Researcher: The target is the ribosomal subunit interface protein from the Parcubacteria group: MYYMQLTIKSTNMELLPDIKVYIEQKFGNLEKFLKRFSGKPIELQVEVGKPSQHHHKGEIFYAEANLILPGKEFRAVNNNYDLRVAIDRVREELARQIVKYKEVRIENRK

The starting antibody Fv, numbered sequentially along its heavy (HC) and light (LC) chains, is: VH: QVQLVQSGAEVKKPGASVKVSCKAFGYTFTRYYIHWVRQAPGQGLEWVGWIYINLGVTRYAQKFQGRVTMTRDTSISTAYMELSRLRSDDTAVYYCARNLSAVSPWSIGYWGQGTMVTVSS VL: DIQMTQSPSSVSASVGDRVTIACQASQSIVVFLNWYQQRPGKAPQLLIYKATNLQSGVPSRFSGSGSGTDFTLTINSLQPEDFATYYCQQDVSYPFTFGGGTKLEIK

Folding the sequences together gives this model.
Amino acid sequence: MYYMQLTIKSTNMELLPDIKVYIEQKFGNLEKFLKRFSGKPIELQVEVGKPSQHHHKGEIFYAEANLILPGKEFRAVNNNYDLRVAIDRVREELARQIVKYKEVRIENRK
Amino acid sequence: QVQLVQSGAEVKKPGASVKVSCKAFGYTFTRYYIHWVRQAPGQGLEWVGWIYINLGVTRYAQKFQGRVTMTRDTSISTAYMELSRLRSDDTAVYYCARNLSAVSPWSIGYWGQGTMVTVSS
Amino acid sequence: DIQMTQSPSSVSASVGDRVTIACQASQSIVVFLNWYQQRPGKAPQLLIYKATNLQSGVPSRFSGSGSGTDFTLTINSLQPEDFATYYCQQDVSYPFTFGGGTKLEIK
Repeated sequence: MYYMQLTIKSTNMELLPDIKVYIEQKFGNLEKFLKRFSGKPIELQVEVGKPSQHHHKGEIFYAEANLILPGKEFRAVNNNYDLRVAIDRVREELARQIVKYKEVRIENRK
Repeated sequence: QVQLVQSGAEVKKPGASVKVSCKAFGYTFTRYYIHWVRQAPGQGLEWVGWIYINLGVTRYAQKFQGRVTMTRDTSISTAYMELSRLRSDDTAVYYCARNLSAVSPWSIGYWGQGTMVTVSS
Repeated sequence: DIQMTQSPSSVSASVGDRVTIACQASQSIVVFLNWYQQRPGKAPQLLIYKATNLQSGVPSRFSGSGSGTDFTLTINSLQPEDFATYYCQQDVSYPFTFGGGTKLEIK
């Protein structure tokens, strides 16, 4: 089994079950980009939240993810009026960084 | 109660190296980051880098890249920062500090007492 | 690097006063801002993280606000132990830069 440890936190908002499931599903797809690290410790930390509990209409949600591999870390942050869009953007950015990292490593080994 | 205890003050010549230790108490050492932050006399705070203790993964501010090495020894719950090729403008108090919580790696919650490093010719 | 500009650099106030300290980022840091208190001769201590969240044990007279580029630390009803230097710090982009500090002095 893979060793990706996913930890999810919310700040200034309740982490509802549907959002928790959404995060698990969206970030679970990252494992396809990490096959070469199979059997190595991988940690993924995701936070979602609001700037403050006192904010009202027009509130911008934020999402942050930190992916830690042996020898490398990746971080992505995003905000959006729609929390699920912020989550999607963070996942897309992590995927982009992982692909770029793999491309650089292949090129450097040549 | 989280506590970080640092090694004592050091006086060094330019070109030398210094290694500061930071012993952790009161928490599971491997589950957290240790940040290093310095403060020159009469000046503000400057972030040097962090180490994630569990995996030994590091990140350094670019100005220190190539001169700083952060390590840890999990058997004695101790983190280290080594700075080489010292210059007079490296004179500062060096702090180690733990991140706030396991999922908030960047907010620096708990600080050591600091280690004065003086670099003089 | 993201530059963090604090104002004022120093302020004189009396016990019981309300003080505000501003911190401005050179580009948006969303809410990824921390506030620290440093008493003379002591290590810094975290007051506020993610712009508005009080660290455990911090008195409720401290509050933080803002998002994007403009942030404020407010101290209501100053106490003698609040006379210290205050630093903001962004933690969104490496290196995690601090503001220049605001020294709060007894009037």

Modeller: All structures and binding effects here are computed estimates that await experimental confirmation.

Researcher: I need a binder at least as good as the start. Does HC Y33R clear that bar?

Modeller: Yes, it is predicted to surpass it and becomes the running best. In CDR-H1, tyrosine grazes target Gln45 and Ile68, while arginine grazes only Ile68. HC Leu55 gains contact with target Leu69, but the contacts offer no clear explanation.

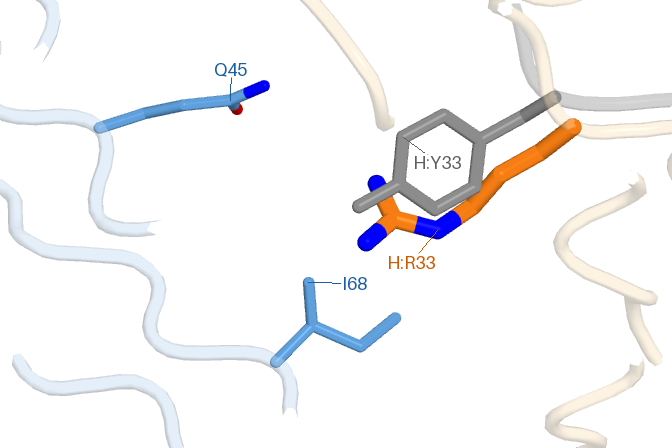
HC Y33R, with the old side chain gray, the new one orange, and target Gln45 and Ile68 blue. Each close-up shows one of several predicted models, with close polar atoms joined by dashes; some don't hold up in repeat predictions, and the text doesn't count them.

Researcher: Is LC Y94R a favourable edit?

Modeller: No, it is predicted to be highly unfavourable. This CDR-L3 tyrosine rests against target Glu73. Arginine might seem a natural partner for glutamate, but the variant cannot be placed reliably, so its contacts are unknown.

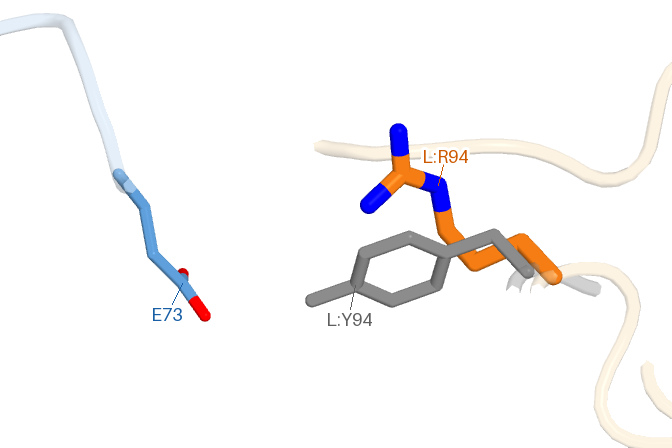
LC Y94R beside target Glu73.

Researcher: Consider LC V30I with LC T52S. Do they raise, lower or preserve binding?

Modeller: They raise predicted binding, and both carry forward. In CDR-L1, valine touches target Asn79, while the larger isoleucine also reaches Val77 and Asn78. In CDR-L2, serine keeps threonine's hydrogen bond to the target Pro51 backbone. HC Leu55 loses target Pro41. Broader packing may help, but neither edit can be credited alone.

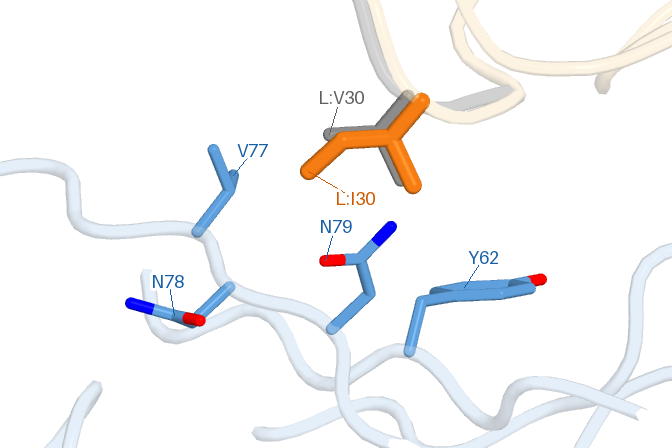
LC V30I with target Tyr62, Val77, Asn78 and Asn79.

Researcher: Say I claim HC R33K beats the running best. Do you agree?

Modeller: I disagree; it is predicted to bind worse. Where arginine skims target Ile68, lysine forms a salt bridge with Glu73. However, target Glu43 loses packing from HC Tyr52 and a hydrogen bond from HC Asn54, and HC Val57 leaves target Ile68. Those losses may outweigh the new contacts.

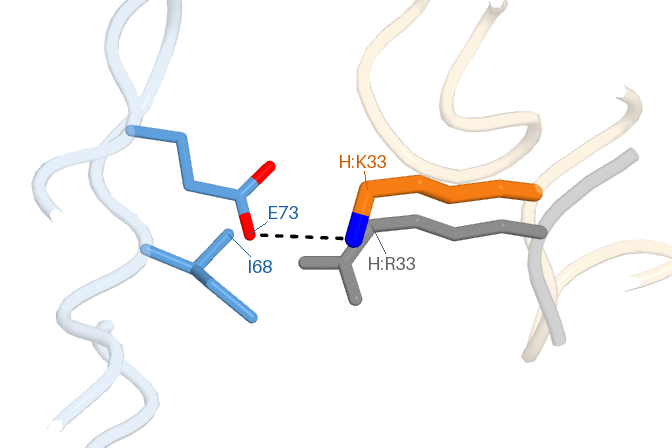
HC R33K near target Ile68 and Glu73.

Researcher: Does LC V31F with LC Y94T make a poorer binder than the running best?

Modeller: Yes, a poorer one in the predictions. In CDR-L1, phenylalanine meets target Pro51 and Tyr62 just as valine does. Threonine gives up tyrosine's hydrogen bond and packing with target Glu73, and HC Arg59 ends up near the like-charged target Lys72. Losing tyrosine is a plausible cause, though the two edits cannot be separated.

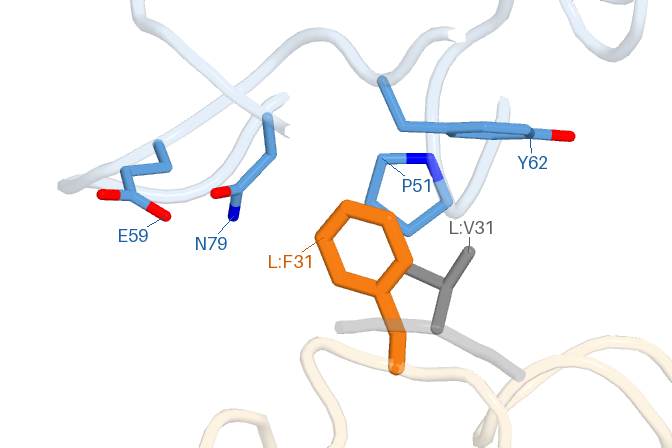
LC V31F with target Pro51, Glu59, Tyr62 and Asn79.

Researcher: Suppose LC K50H is introduced. What happens to binding?

Modeller: It is expected to weaken. This CDR-L2 lysine forms a salt bridge with target Glu47 and lies against Tyr62. Histidine keeps the packing and hydrogen-bonds to both, but a mostly neutral ring seems to suit the site less than a flexible, charged chain.

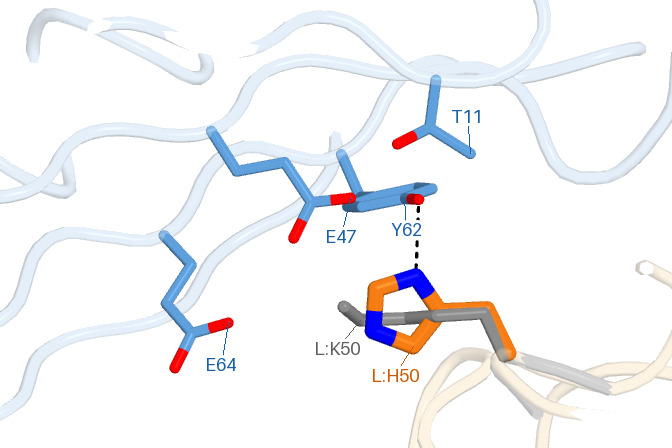
LC K50H among target Thr11, Glu47, Tyr62 and Glu64.

Researcher: Does LC I30T at least match the running best?

Modeller: No, its predicted binding falls far short. Isoleucine covers target Val77, Asn78 and Asn79, whereas threonine only brushes Asn79. LC Phe32 also loses target Tyr62, and LC Val92 loses target Val77. Nonpolar bulk here appears to support the surrounding patch.

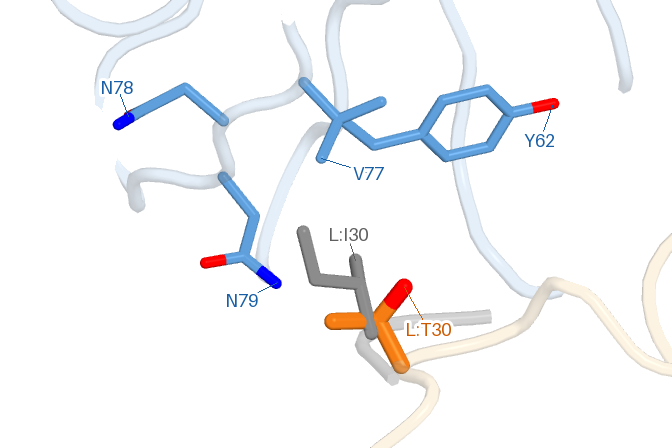
LC I30T with target Tyr62, Val77, Asn78 and Asn79.

Researcher: Would HC Y52G be favourable?

Modeller: No, it is computed to be unfavourable. This CDR-H2 tyrosine hydrogen-bonds to target Glu43 and sits against Glu43 and Ile68. Glycine has no side chain to replace those contacts, and HC Val57 also loses target Ile68, which probably adds to the cost.

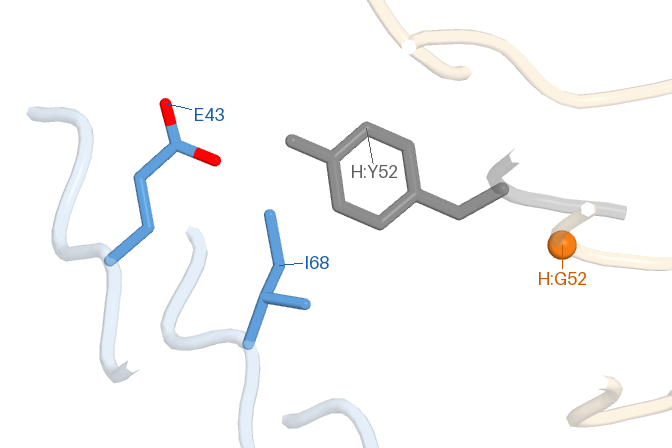
HC Y52G beside target Glu43 and Ile68.

Researcher: Does HC S104T raise, lower or preserve binding?

Modeller: It roughly preserves predicted binding, so serine stays. In CDR-H3, serine's hydrogen bond to target Lys9 gives way to a faint touch, while LC Ile30 gains target Tyr62. Either that bond matters little or the changes offset each other.

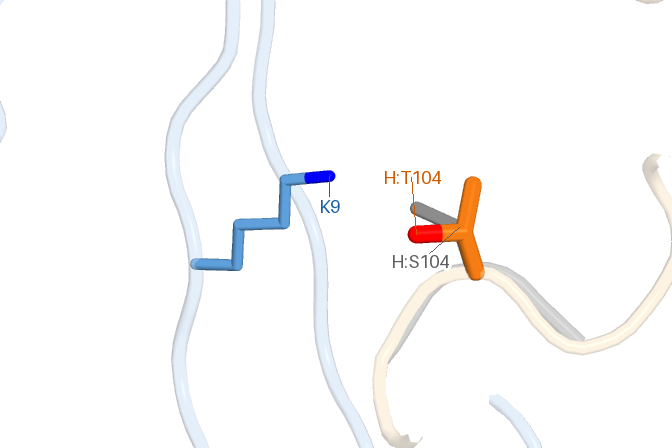
HC S104T near target Lys9.

Researcher: My claim is that LC F32L improves on the running best. Agree or disagree?

Modeller: Disagree; modelled binding is worse. This CDR-L1 phenylalanine spans target Tyr62, Glu64 and Val77, but leucine reaches only Val77. LC Ile30 and LC Val92 lose packing too. The broad ring probably covers a surface that leucine cannot.

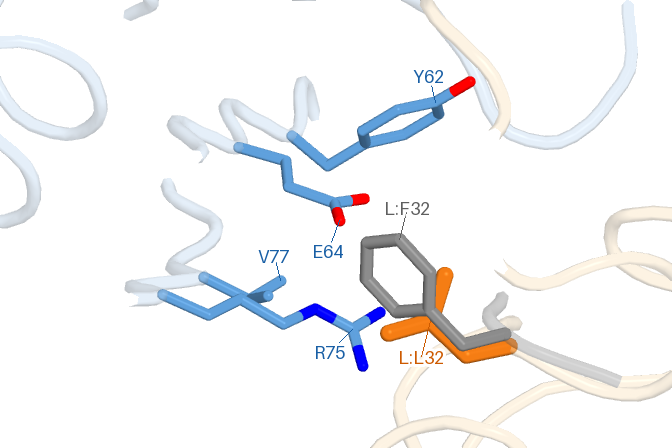
LC F32L among target Tyr62, Glu64, Arg75 and Val77.

Researcher: Is the LC Y94W variant a poorer binder?

Modeller: Yes, it is predicted to be much poorer. Tyrosine hydrogen-bonds to target Glu73 and packs against it, while tryptophan hardly meets it. HC Arg59 again approaches target Lys72, and packing on target Ile68 and Val77 thins. An aromatic ring alone seems insufficient; tyrosine's shape and hydroxyl may both matter.

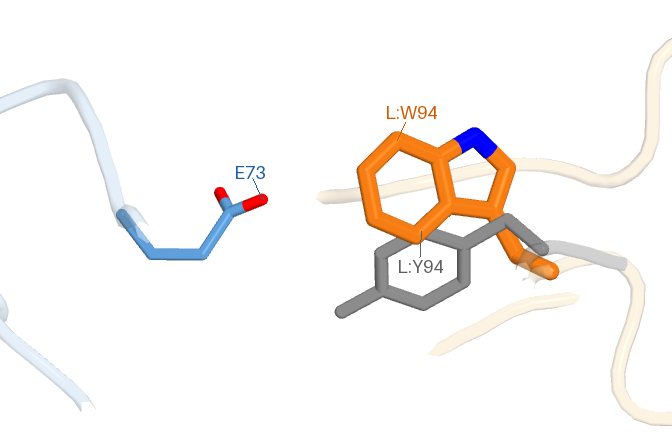
LC Y94W beside target Glu73.

Researcher: What would happen with LC V92W?

Modeller: Predicted binding would weaken sharply. This CDR-L3 valine nestles against target Val77. Tryptophan may be too bulky, but without a trustworthy structure for the variant, that remains a guess.

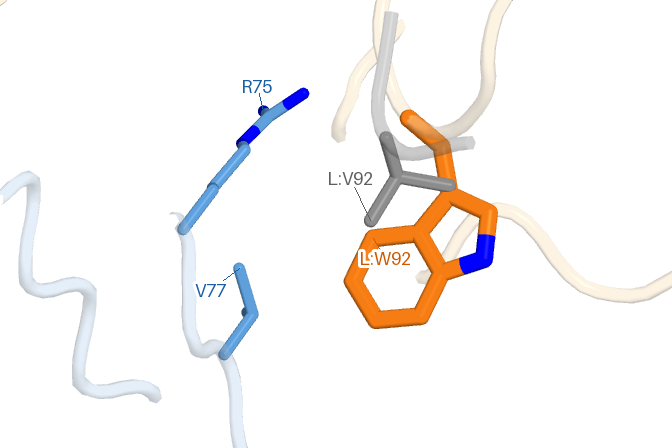
LC V92W near target Arg75 and Val77.

Researcher: Does HC P105E reach the bar set by the running best?

Modeller: No, it is predicted to fall short. This CDR-H3 proline only skims target Gln45 and Asn66, and glutamate finds no lasting partner. The contacts explain little. Proline may shape the loop, or another negative charge may be unwelcome on this glutamate-rich face.

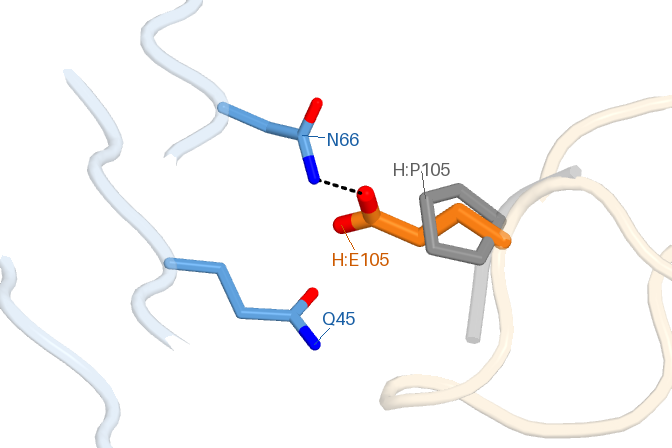
HC P105E with target Gln45 and Asn66.

Researcher: Is HC W106S favourable for binding?

Modeller: Yes, it is predicted to be favourable, and it joins the running best. This CDR-H3 tryptophan hydrogen-bonds to target Glu64 and Asn66 and leans on Asn66 and Arg75, whereas serine only grazes Glu64 and Arg75. However, HC Arg33 and HC Tyr52 both gain hydrogen bonds to target Gln45. HC Leu55 trades target Leu69 for Pro41, and HC Val57 loses some packing. Removing bulk may let the neighbouring loops settle better.

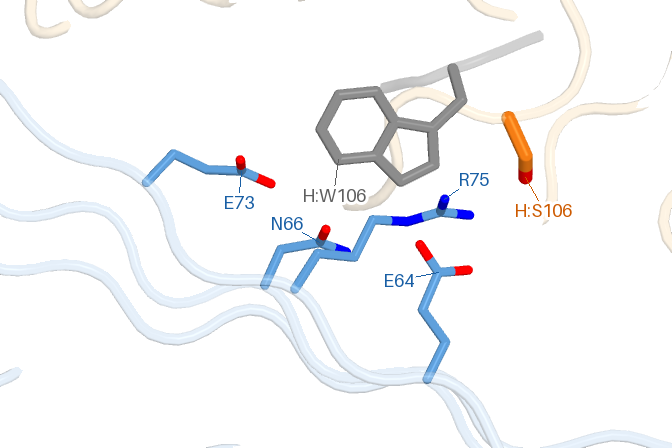
HC W106S among target Glu64, Asn66, Glu73 and Arg75.

Researcher: Consider HC L55F. Does binding rise, fall or hold?

Modeller: Computed binding holds about level, so leucine stays. In CDR-H2, leucine contacts target Pro41, Glu43 and Ile68. Phenylalanine adds Ile42, Leu69 and Pro70 without a clear benefit, suggesting leucine already supplies the useful packing.

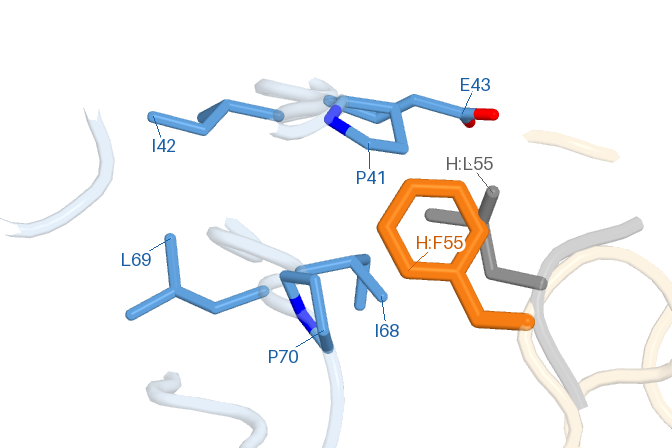
HC L55F with target Pro41, Ile42, Glu43, Ile68, Leu69 and Pro70.

Researcher: Would you agree that LC K50W binds better than the running best?

Modeller: No; it is predicted to bind worse. In the running best, lysine now packs against target Tyr62 without the Glu47 salt bridge. Tryptophan keeps Tyr62 and adds target Thr11 and Glu47, while LC Ile30 loses target Asn78. The contacts leave the decline unexplained, though again a ring fares worse than lysine.

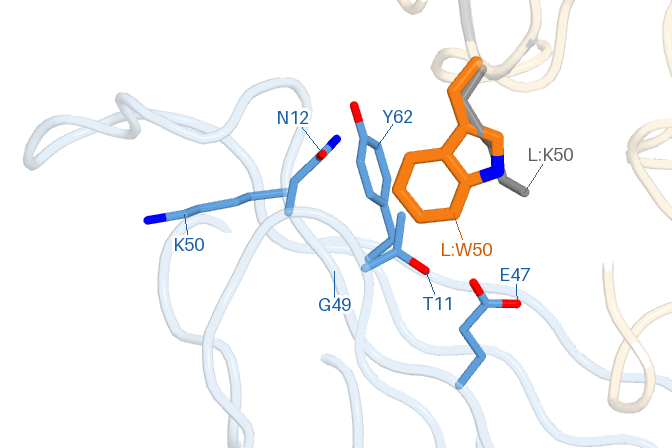
LC K50W near target Thr11, Asn12, Glu47 and Tyr62.

Researcher: Which design is best overall?

Modeller: The one combining HC Y33R, HC W106S, LC V30I and LC T52S. It is predicted to bind far better than the start, with a confidently modelled interface.

Its sequence is: VH: QVQLVQSGAEVKKPGASVKVSCKAFGYTFTRYRIHWVRQAPGQGLEWVGWIYINLGVTRYAQKFQGRVTMTRDTSISTAYMELSRLRSDDTAVYYCARNLSAVSPSSIGYWGQGTMVTVSS VL: DIQMTQSPSSVSASVGDRVTIACQASQSIIVFLNWYQQRPGKAPQLLIYKASNLQSGVPSRFSGSGSGTDFTLTINSLQPEDFATYYCQQDVSYPFTFGGGTKLEIK

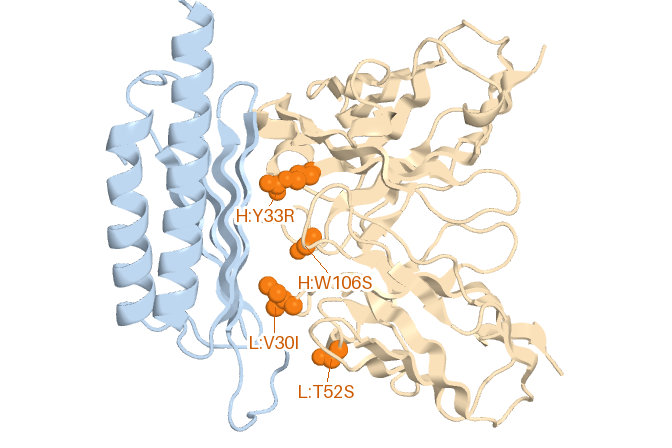
The final complex, with the target pale blue, the binder pale orange and side chains that differ from the start as orange spheres.

Researcher: What does this target want from a binder?

Modeller: The predictions favour fitted packing across its strands, backed by well-placed hydrogen bonds. Around target Tyr62 and Val77 to Asn79, that means nonpolar LC Ile30, aromatic LC Phe32 and compact LC Val92, with flexible, charged LC Lys50 beside Tyr62. Target Glu73 is best served by the ring and hydroxyl of LC Tyr94, alongside a salt bridge from HC Arg59.

Around target Glu43, Gln45 and Ile68, they favour HC Tyr52 and HC Arg33, with either leucine or phenylalanine at HC position 55. In CDR-H3, serine or threonine serves at 104, proline beats glutamate at 105, and small serine beats tryptophan at 106.

The predictions argue most strongly against replacing LC Tyr94, making LC Ile30 small and polar, or putting a large ring at LC position 92. They also discourage rings at LC position 50 and stripping them from HC Tyr52 or LC Phe32. Extra contacts alone are a poor guide, so judge each side chain by what its neighbours gain or lose as well.